The starting design was a helical minibinder of 92 residues that laid its second helix across strands and loops of the target, a ParB-like nuclease domain-containing protein from Gammaproteobacteria. All structures and binding effects here were predicted by a model, not observed in experiments.

Target sequence: MQVMPISDIVKLDLHWVRGEDARFAAIMKSLKRGEAINEAIKLIQCACGKTYILQDGGHRITAAHKLFLKTGKDTLIPVDIFQSDIP

Starting binder sequence: HKESKEDKKALLEFKKENPKVFKYHLHRIVFNLKEAHKKDPKRVKRVLNRHMRRFRRYLLKNGISKKKAKRIVRRMRRLIEEHFDEIIKRSQ

Predicted complex (target, then binder):
């Protein structure tokens, strides 16, 4: 388990589909209150080592990134990285 | 027979036009099937069916016709099953 600032996460070659989920607002409110992200996002590292697939945590990333763009706050996000079994 | 050829063509076209979305769905679904298998192998088929329904819904929401979406989903399901079977065989 490692921790990454949102500024580093957005630099990754991260493949994901932005969801239409409405839970984003609750996470944004929590972050604006200064509350930490305690549940790790899950990334799948592809066999090439360069590409990552977002398995879980899209709302957390989206909220943290939006706050970063608006305020400059570089939220620390716990990260679990799993290796892909697909070449 | 001809159905299989058309399914392959439909998925190939989707992959060509949406390479990142294709990779996202393939890797993520196979990972989730592996996790489901670890917890309860009986759930794997149910989890796969749920992911196929979600993938179909995604395709329809993005303007793909029902006929084309059905072809894409059928081929995608077979691809996922092939990768998952190889993963399980290798882990034994």
């Amino acid at each position: 388990m490692q921790v990454m600032p949102i500024s580093d996460i957005v630099k990754l070659d991260l493949h994901w589909v932005r969801g239409e989920d409405a839970r984003f607002a609750a996470i944004m409110k929590s972050l604006k209150r200064g509350e930490a992200i305690n549940e790790a996002i899950k990334l799948i590292q592809c066999a090439c080592g360069k590409t990552y697939i977002l398995q879980d945590g899209g709302h957390r990333i989206t909220a943290a990134h939006k706050l970063f763009l608006k305020t400059g706050k570089d939220t620390l996000i716990p990260v679990d990285i799993f290796q892909s079994d697909i070449p | 027979h001809k159905e299989s050829k058309e399914d392959k063509k439909a998925l190939l076209e989707f992959k060509k036009e949406n390479p990142k979305v294709f990779k996202y769905h393939l890797h993520r679904i196979v990972f989730n099937l592996k996790e489901a298998h670890k917890k309860d192998p009986k759930r794997v088929k149910r989890v796969l069916n749920r992911h196929m329904r979600r993938f179909r819904r995604y395709l329809l929401k993005n303007g793909i016709s029902k006929k084309k979406a059905k072809r894409i989903v059928r081929r995608m399901r077979r691809l996922i099953e092939e990768h998952f079977d190889e993963i399980i065989k290798r882990s034994q």

At one end of helix 2, binder Lys20, Val21 and Tyr24 met the target loop from His15 to Val17. Binder His27, Arg28, Phe31 and Asn32 faced the strands, while Leu26, Val30 and Lys34 joined helix 4 in holding target Asp85 and Ile86. Each step was made from, and compared with, the best design so far, called the reference.

Step 1 swapped binder Arg28 to Ser. The arginine had rested against target Gln55 and hydrogen-bonded to its backbone. Versus the reference, the variant was predicted to bind more weakly. Serine still hydrogen-bonded to Gln55, but was probably too short to replace the arginine's packing.

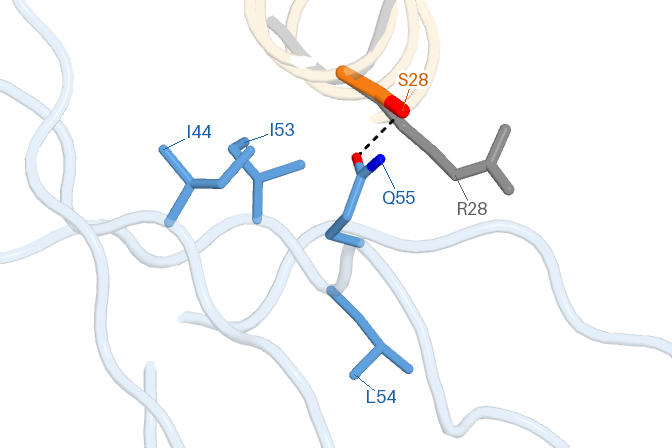
Binder Arg28 (gray) to Ser (orange), with target Ile44, Ile53, Leu54 and Gln55 in blue. Here and below, any dashes link polar atoms that lie close in one sampled model; the description keeps to bonds found in a majority of the models.

Step 2 changed the same partner of target Gln55, binder Arg28, to Asn. In the model, this variant seemed to bind less strongly than the reference. It could not be placed reliably on the target, so insufficient reach was only a possible explanation.

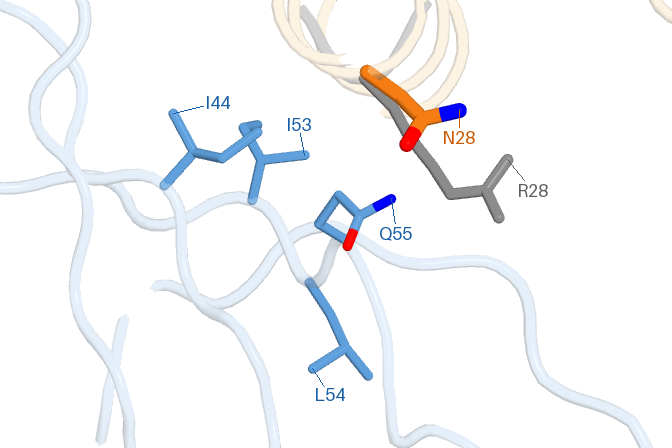
Binder Arg28 to Asn, near target Ile44, Ile53, Leu54 and Gln55.

Step 3 tried binder Glu82 to Lys, at a helix 4 position with no stable target contact. Predicted binding rose, and the variant became the reference. Lysine made no stable contact either, so the contacts did not explain the gain, though the charge reversal may have mattered.

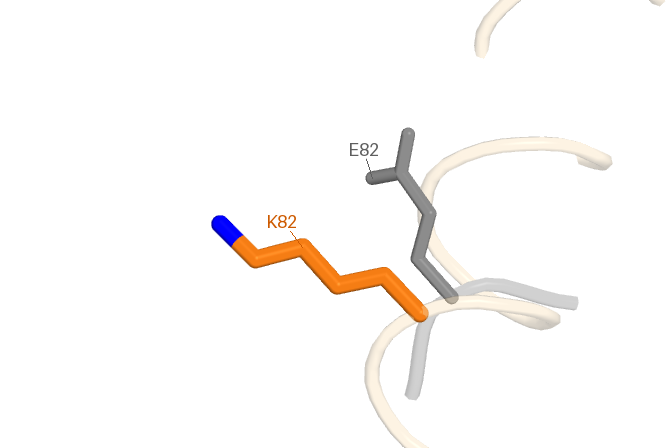
Binder Glu82 to Lys, with no target residue close enough to show.

Step 4 swapped binder His27 to Ile. The histidine had touched target Ile53 and Ile86 and hydrogen-bonded to Ser84. The variant was expected to roughly equal the reference in binding and was not kept. Isoleucine lay against target Ile44, Ile53 and Ile86, while binder Lys23 left Ile53. Added hydrophobic contact may have offset the lost hydrogen bond.

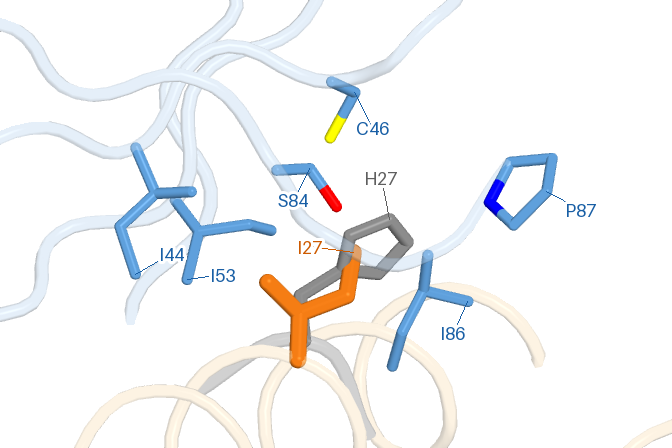
Binder His27 to Ile, among target Ile44, Ile53, Ser84 and Ile86.

Step 5 changed binder Lys20, which leaned on target His15, to Leu. On its own, the swap appeared to disfavor modelled binding. Leucine still touched His15, and binder Lys34 gained packing against target Asp85, so the contacts offered no clear cause.

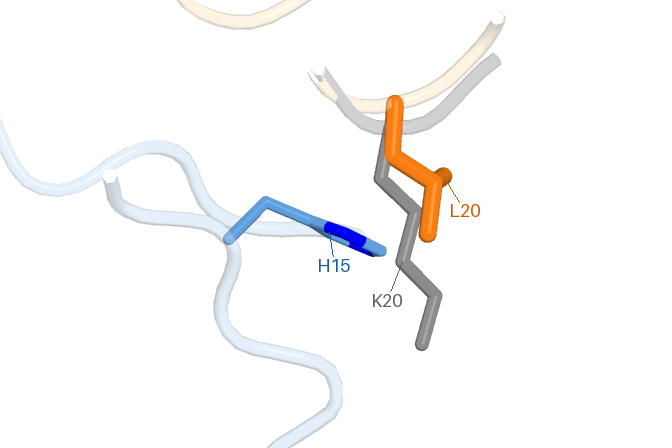
Binder Lys20 to Leu, beside target His15.

Step 6 took binder Lys20, still against target His15, to Tyr. Variant and reference were predicted to bind about equally, and lysine stayed. Tyrosine kept the His15 contact and added a backbone hydrogen bond to it, but binder Tyr58 lost touch with target Val17. These changes may have cancelled out.

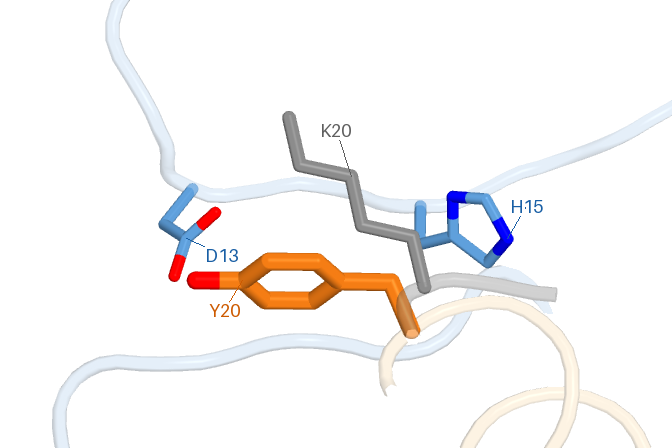
Binder Lys20 to Tyr, near target Asp13 and His15.

Step 7 swapped binder Arg78, a helix 4 residue without a lasting target contact, to Tyr. The modelled variant seemed to bind less strongly than the reference. Tyrosine also stayed off the target, but binder Lys23 and His83 parted from target Ile53 and Ile86 respectively, and binder Lys34 lost its salt bridge to target Asp85. The swap may have shifted how the helices sat.

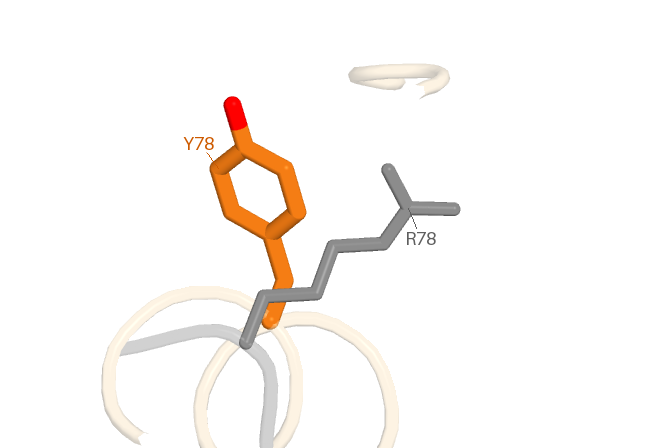
Binder Arg78 to Tyr, with no target residue in range.

Step 8 tried binder His27 to Phe with Arg28 to Glu. The histidine had engaged target Ile53, Ser84 and Ile86, and the arginine target Gln55. Binding dropped sharply, per the model. No dependable arrangement of the complex emerged. Losing Arg28 plausibly contributed, given the earlier steps, but the two effects could not be separated.

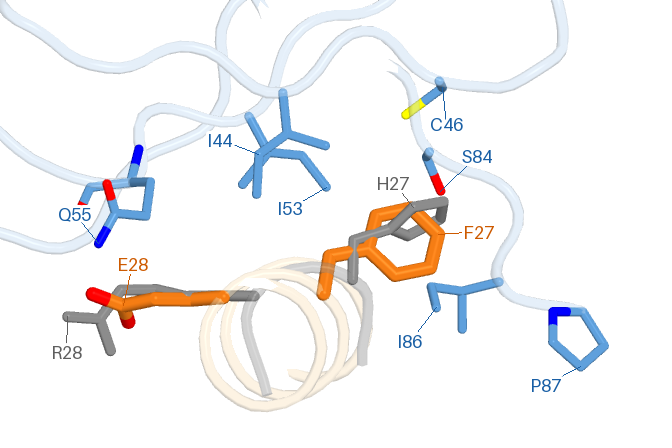
Binder His27 to Phe and Arg28 to Glu, near target Ile53, Gln55, Ser84 and Ile86.

Step 9 combined binder Phe31 to Leu and Tyr58 to Leu. Phe31 had covered target Ile44, Gln55 and Phe82, while Tyr58 reached target Val17 from helix 3. The variant was expected to fall far short of the reference in binding. Its position on the target was uncertain. The smaller leucines perhaps left gaps where the rings had been, though neither swap was tested alone.

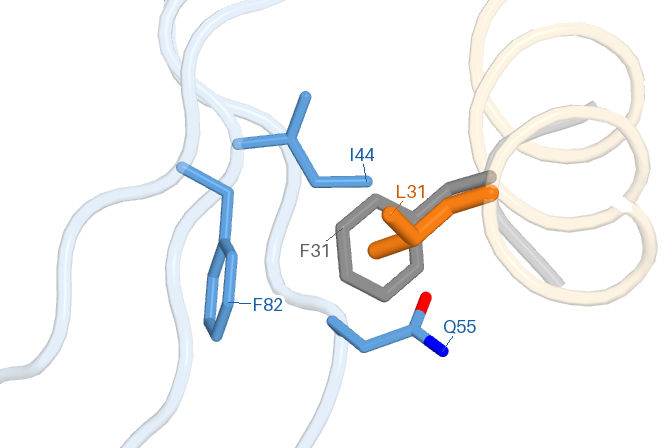
Binder Phe31 to Leu, facing target Ile44, Gln55 and Phe82.

Step 10 paired binder Lys20 to Thr with Leu26 to Phe. The old residues had touched target His15 and Ile86 respectively. Together, the swaps appeared to disfavor predicted binding. Both new residues kept those partners, but the binder lost Tyr24's contact with target Ile53, His27's hydrogen bond to target Ser84 and Lys34's salt bridge to target Asp85. The pair may have nudged helix 2 out of position.

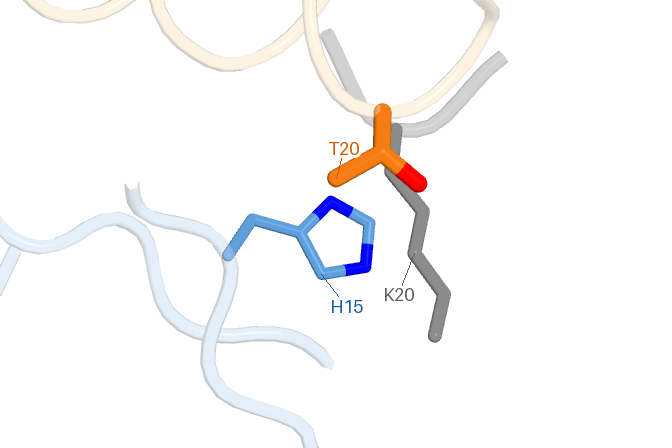
Binder Lys20 to Thr, beside target His15.

Step 11 swapped binder His25, on helix 2 but without a consistent target contact, to Phe. Against the reference, the variant was predicted to bind more tightly, and it was carried forward. Phenylalanine only grazed target Val17, while binder Lys34 gained packing against target Asp85. With so little direct contact, the nonpolar ring may have helped by steadying the helix.

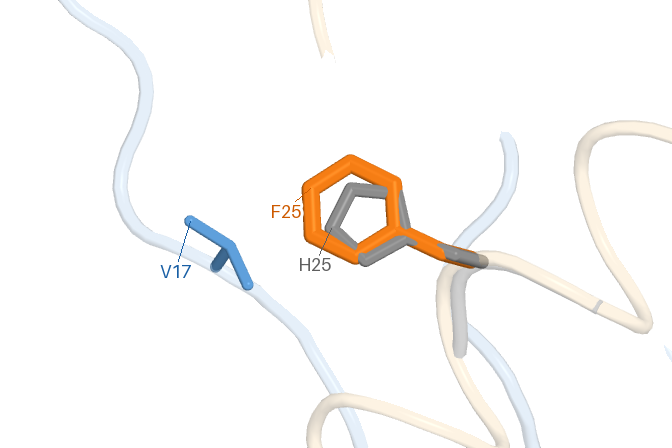
Binder His25 to Phe, near target Val17.

Step 12 combined binder Lys23 to Tyr and His27 to Trp. In this reference, Lys23 touched target Ile53, while His27 met target Cys46, Ile53 and Ile86 and hydrogen-bonded to Ser84. Computed binding seemed weaker than the reference's. Tyrosine brushed target His15 and Ile53, and tryptophan lay on target Ile53, Ile86 and Pro87. Binder Leu26 lost target Ile86 and binder Lys34 lost target Asp85, suggesting that the bulkier pair crowded that loop.

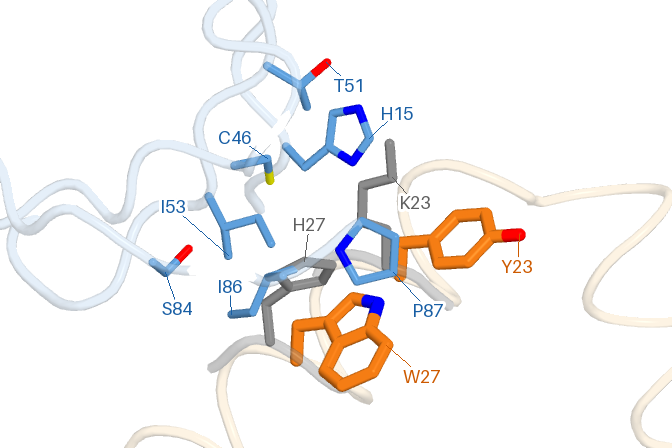
Binder Lys23 to Tyr and His27 to Trp, near target His15, Ile53, Ile86 and Pro87.

Step 13 retried binder Arg28 to Ser, now alongside Phe25 and Lys82. The arginine had still gripped target Gln55 and its backbone. Predicted binding fell. Serine merely skimmed target Ile44, Ile53 and Gln55, again suggesting that this position needed reach.

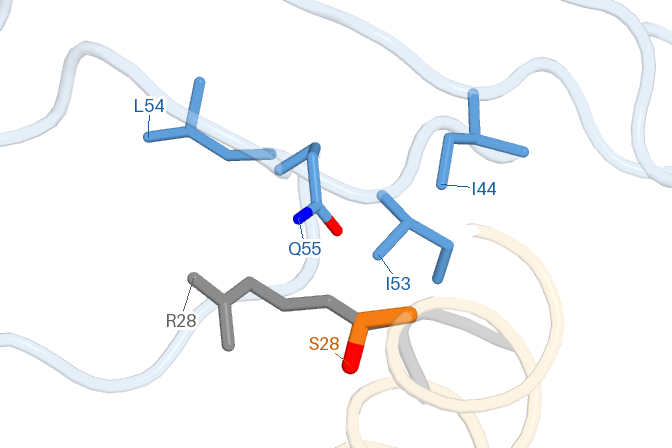
Binder Arg28 to Ser, opposite target Ile44, Ile53, Leu54 and Gln55.

Step 14 changed binder Arg75, on helix 4 with no persistent target contact, to Gly. The variant was expected to bind far more weakly than the reference. Glycine did not engage the target either, and only binder Lys34's packing against target Asp85 disappeared, which hardly explained so large a drop. Glycine's flexibility may have destabilized the helix.

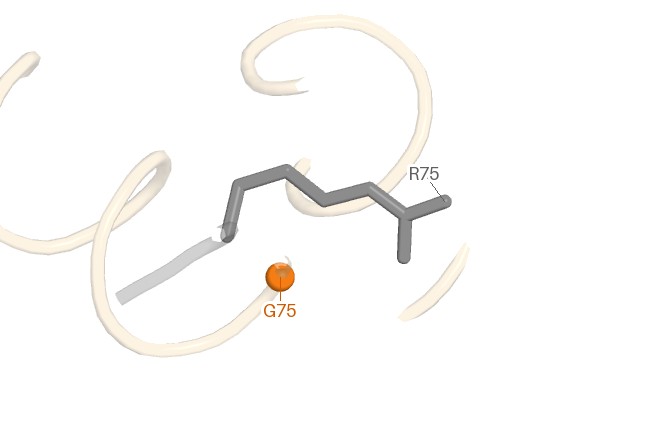
Binder Arg75 to Gly, with no target residue near enough to draw.

Step 15 paired binder Phe14 to Trp with Lys23 to Asn. Phe14, on helix 1, had no regular target partner, and Lys23 had touched target Ile53. Taken together, the swaps appeared to favor modelled binding, and both were kept. Tryptophan stayed off the interface, while asparagine rested on target His15 and hydrogen-bonded to it. Binder Arg90 gained a hydrogen bond to the backbone of target Asp85, and binder Tyr24 left target Ile53. The new hydrogen bonds may have helped, but neither swap could be credited alone.

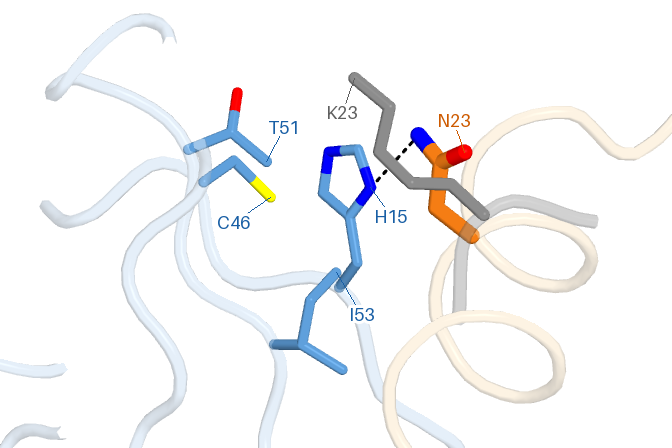
Binder Lys23 to Asn, near target His15, Cys46, Thr51 and Ile53.

Step 16 swapped binder His27 to Tyr. The histidine had sat against target Ile53 and Ile86, hydrogen-bonding to Ser84. Compared with the reference, the variant was predicted to bind more tightly, and it was kept. Tyrosine gave up the hydrogen bond but nestled against target Cys46, Ile53, Ser84 and Ile86. Its ring probably filled this mostly nonpolar site better than histidine or isoleucine, without tryptophan's bulk.

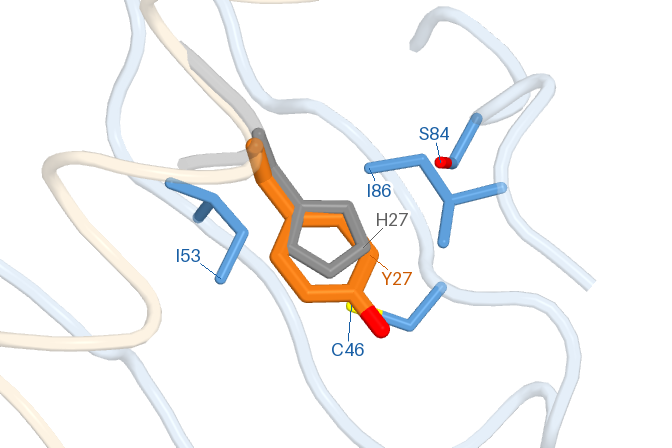
Binder His27 to Tyr, among target Cys46, Ile53, Ser84 and Ile86.

That variant was the best overall and was predicted to bind far better than the start. It carried Phe14 to Trp, Lys23 to Asn, His25 to Phe, His27 to Tyr and Glu82 to Lys.

Final binder sequence: HKESKEDKKALLEWKKENPKVFNYFLYRIVFNLKEAHKKDPKRVKRVLNRHMRRFRRYLLKNGISKKKAKRIVRRMRRLIEKHFDEIIKRSQ

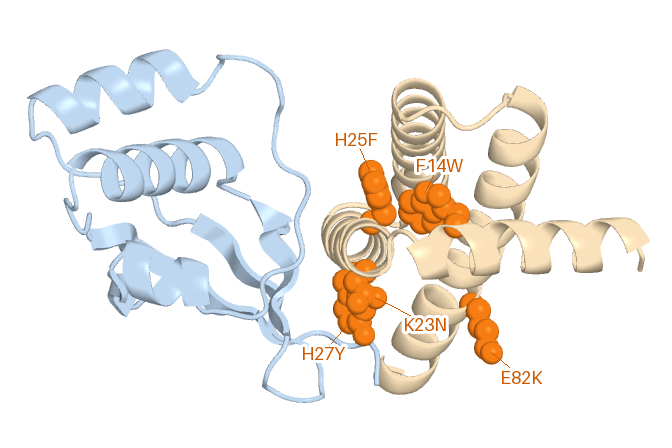
The final complex, with the target pale blue, the binder pale orange and the changed side chains as orange spheres.

The predictions favored a binder helix centered on Tyr27, Arg28 and Phe31: a ring between target Cys46, Ile53 and Ile86, a long hydrogen-bond donor reaching the backbone of target Gln55, and another ring over target Ile44 and Phe82. On one flank, binder Val21, Tyr24 and Tyr58 gave target Val17 nonpolar cover, and Phe was preferred to His at position 25. Beside target His15, Lys or Tyr suited binder position 20, and Asn23 was favored in company with Trp14. On the other flank, binder Leu26, Val30 and His83 surrounded target Ile86, while binder Lys34 and Arg90 supplied polar partners for target Asp85. Away from the interface, Lys was preferred to Glu at binder position 82.

The predictions argued against shortening binder Arg28, placing Leu at 20, or putting Gly at 75 or Tyr at 78 in helix 4. They also disfavored Phe27 with Glu28, Leu31 with Leu58, Thr20 with Phe26, and Tyr23 with Trp27, although those swaps were judged only in pairs.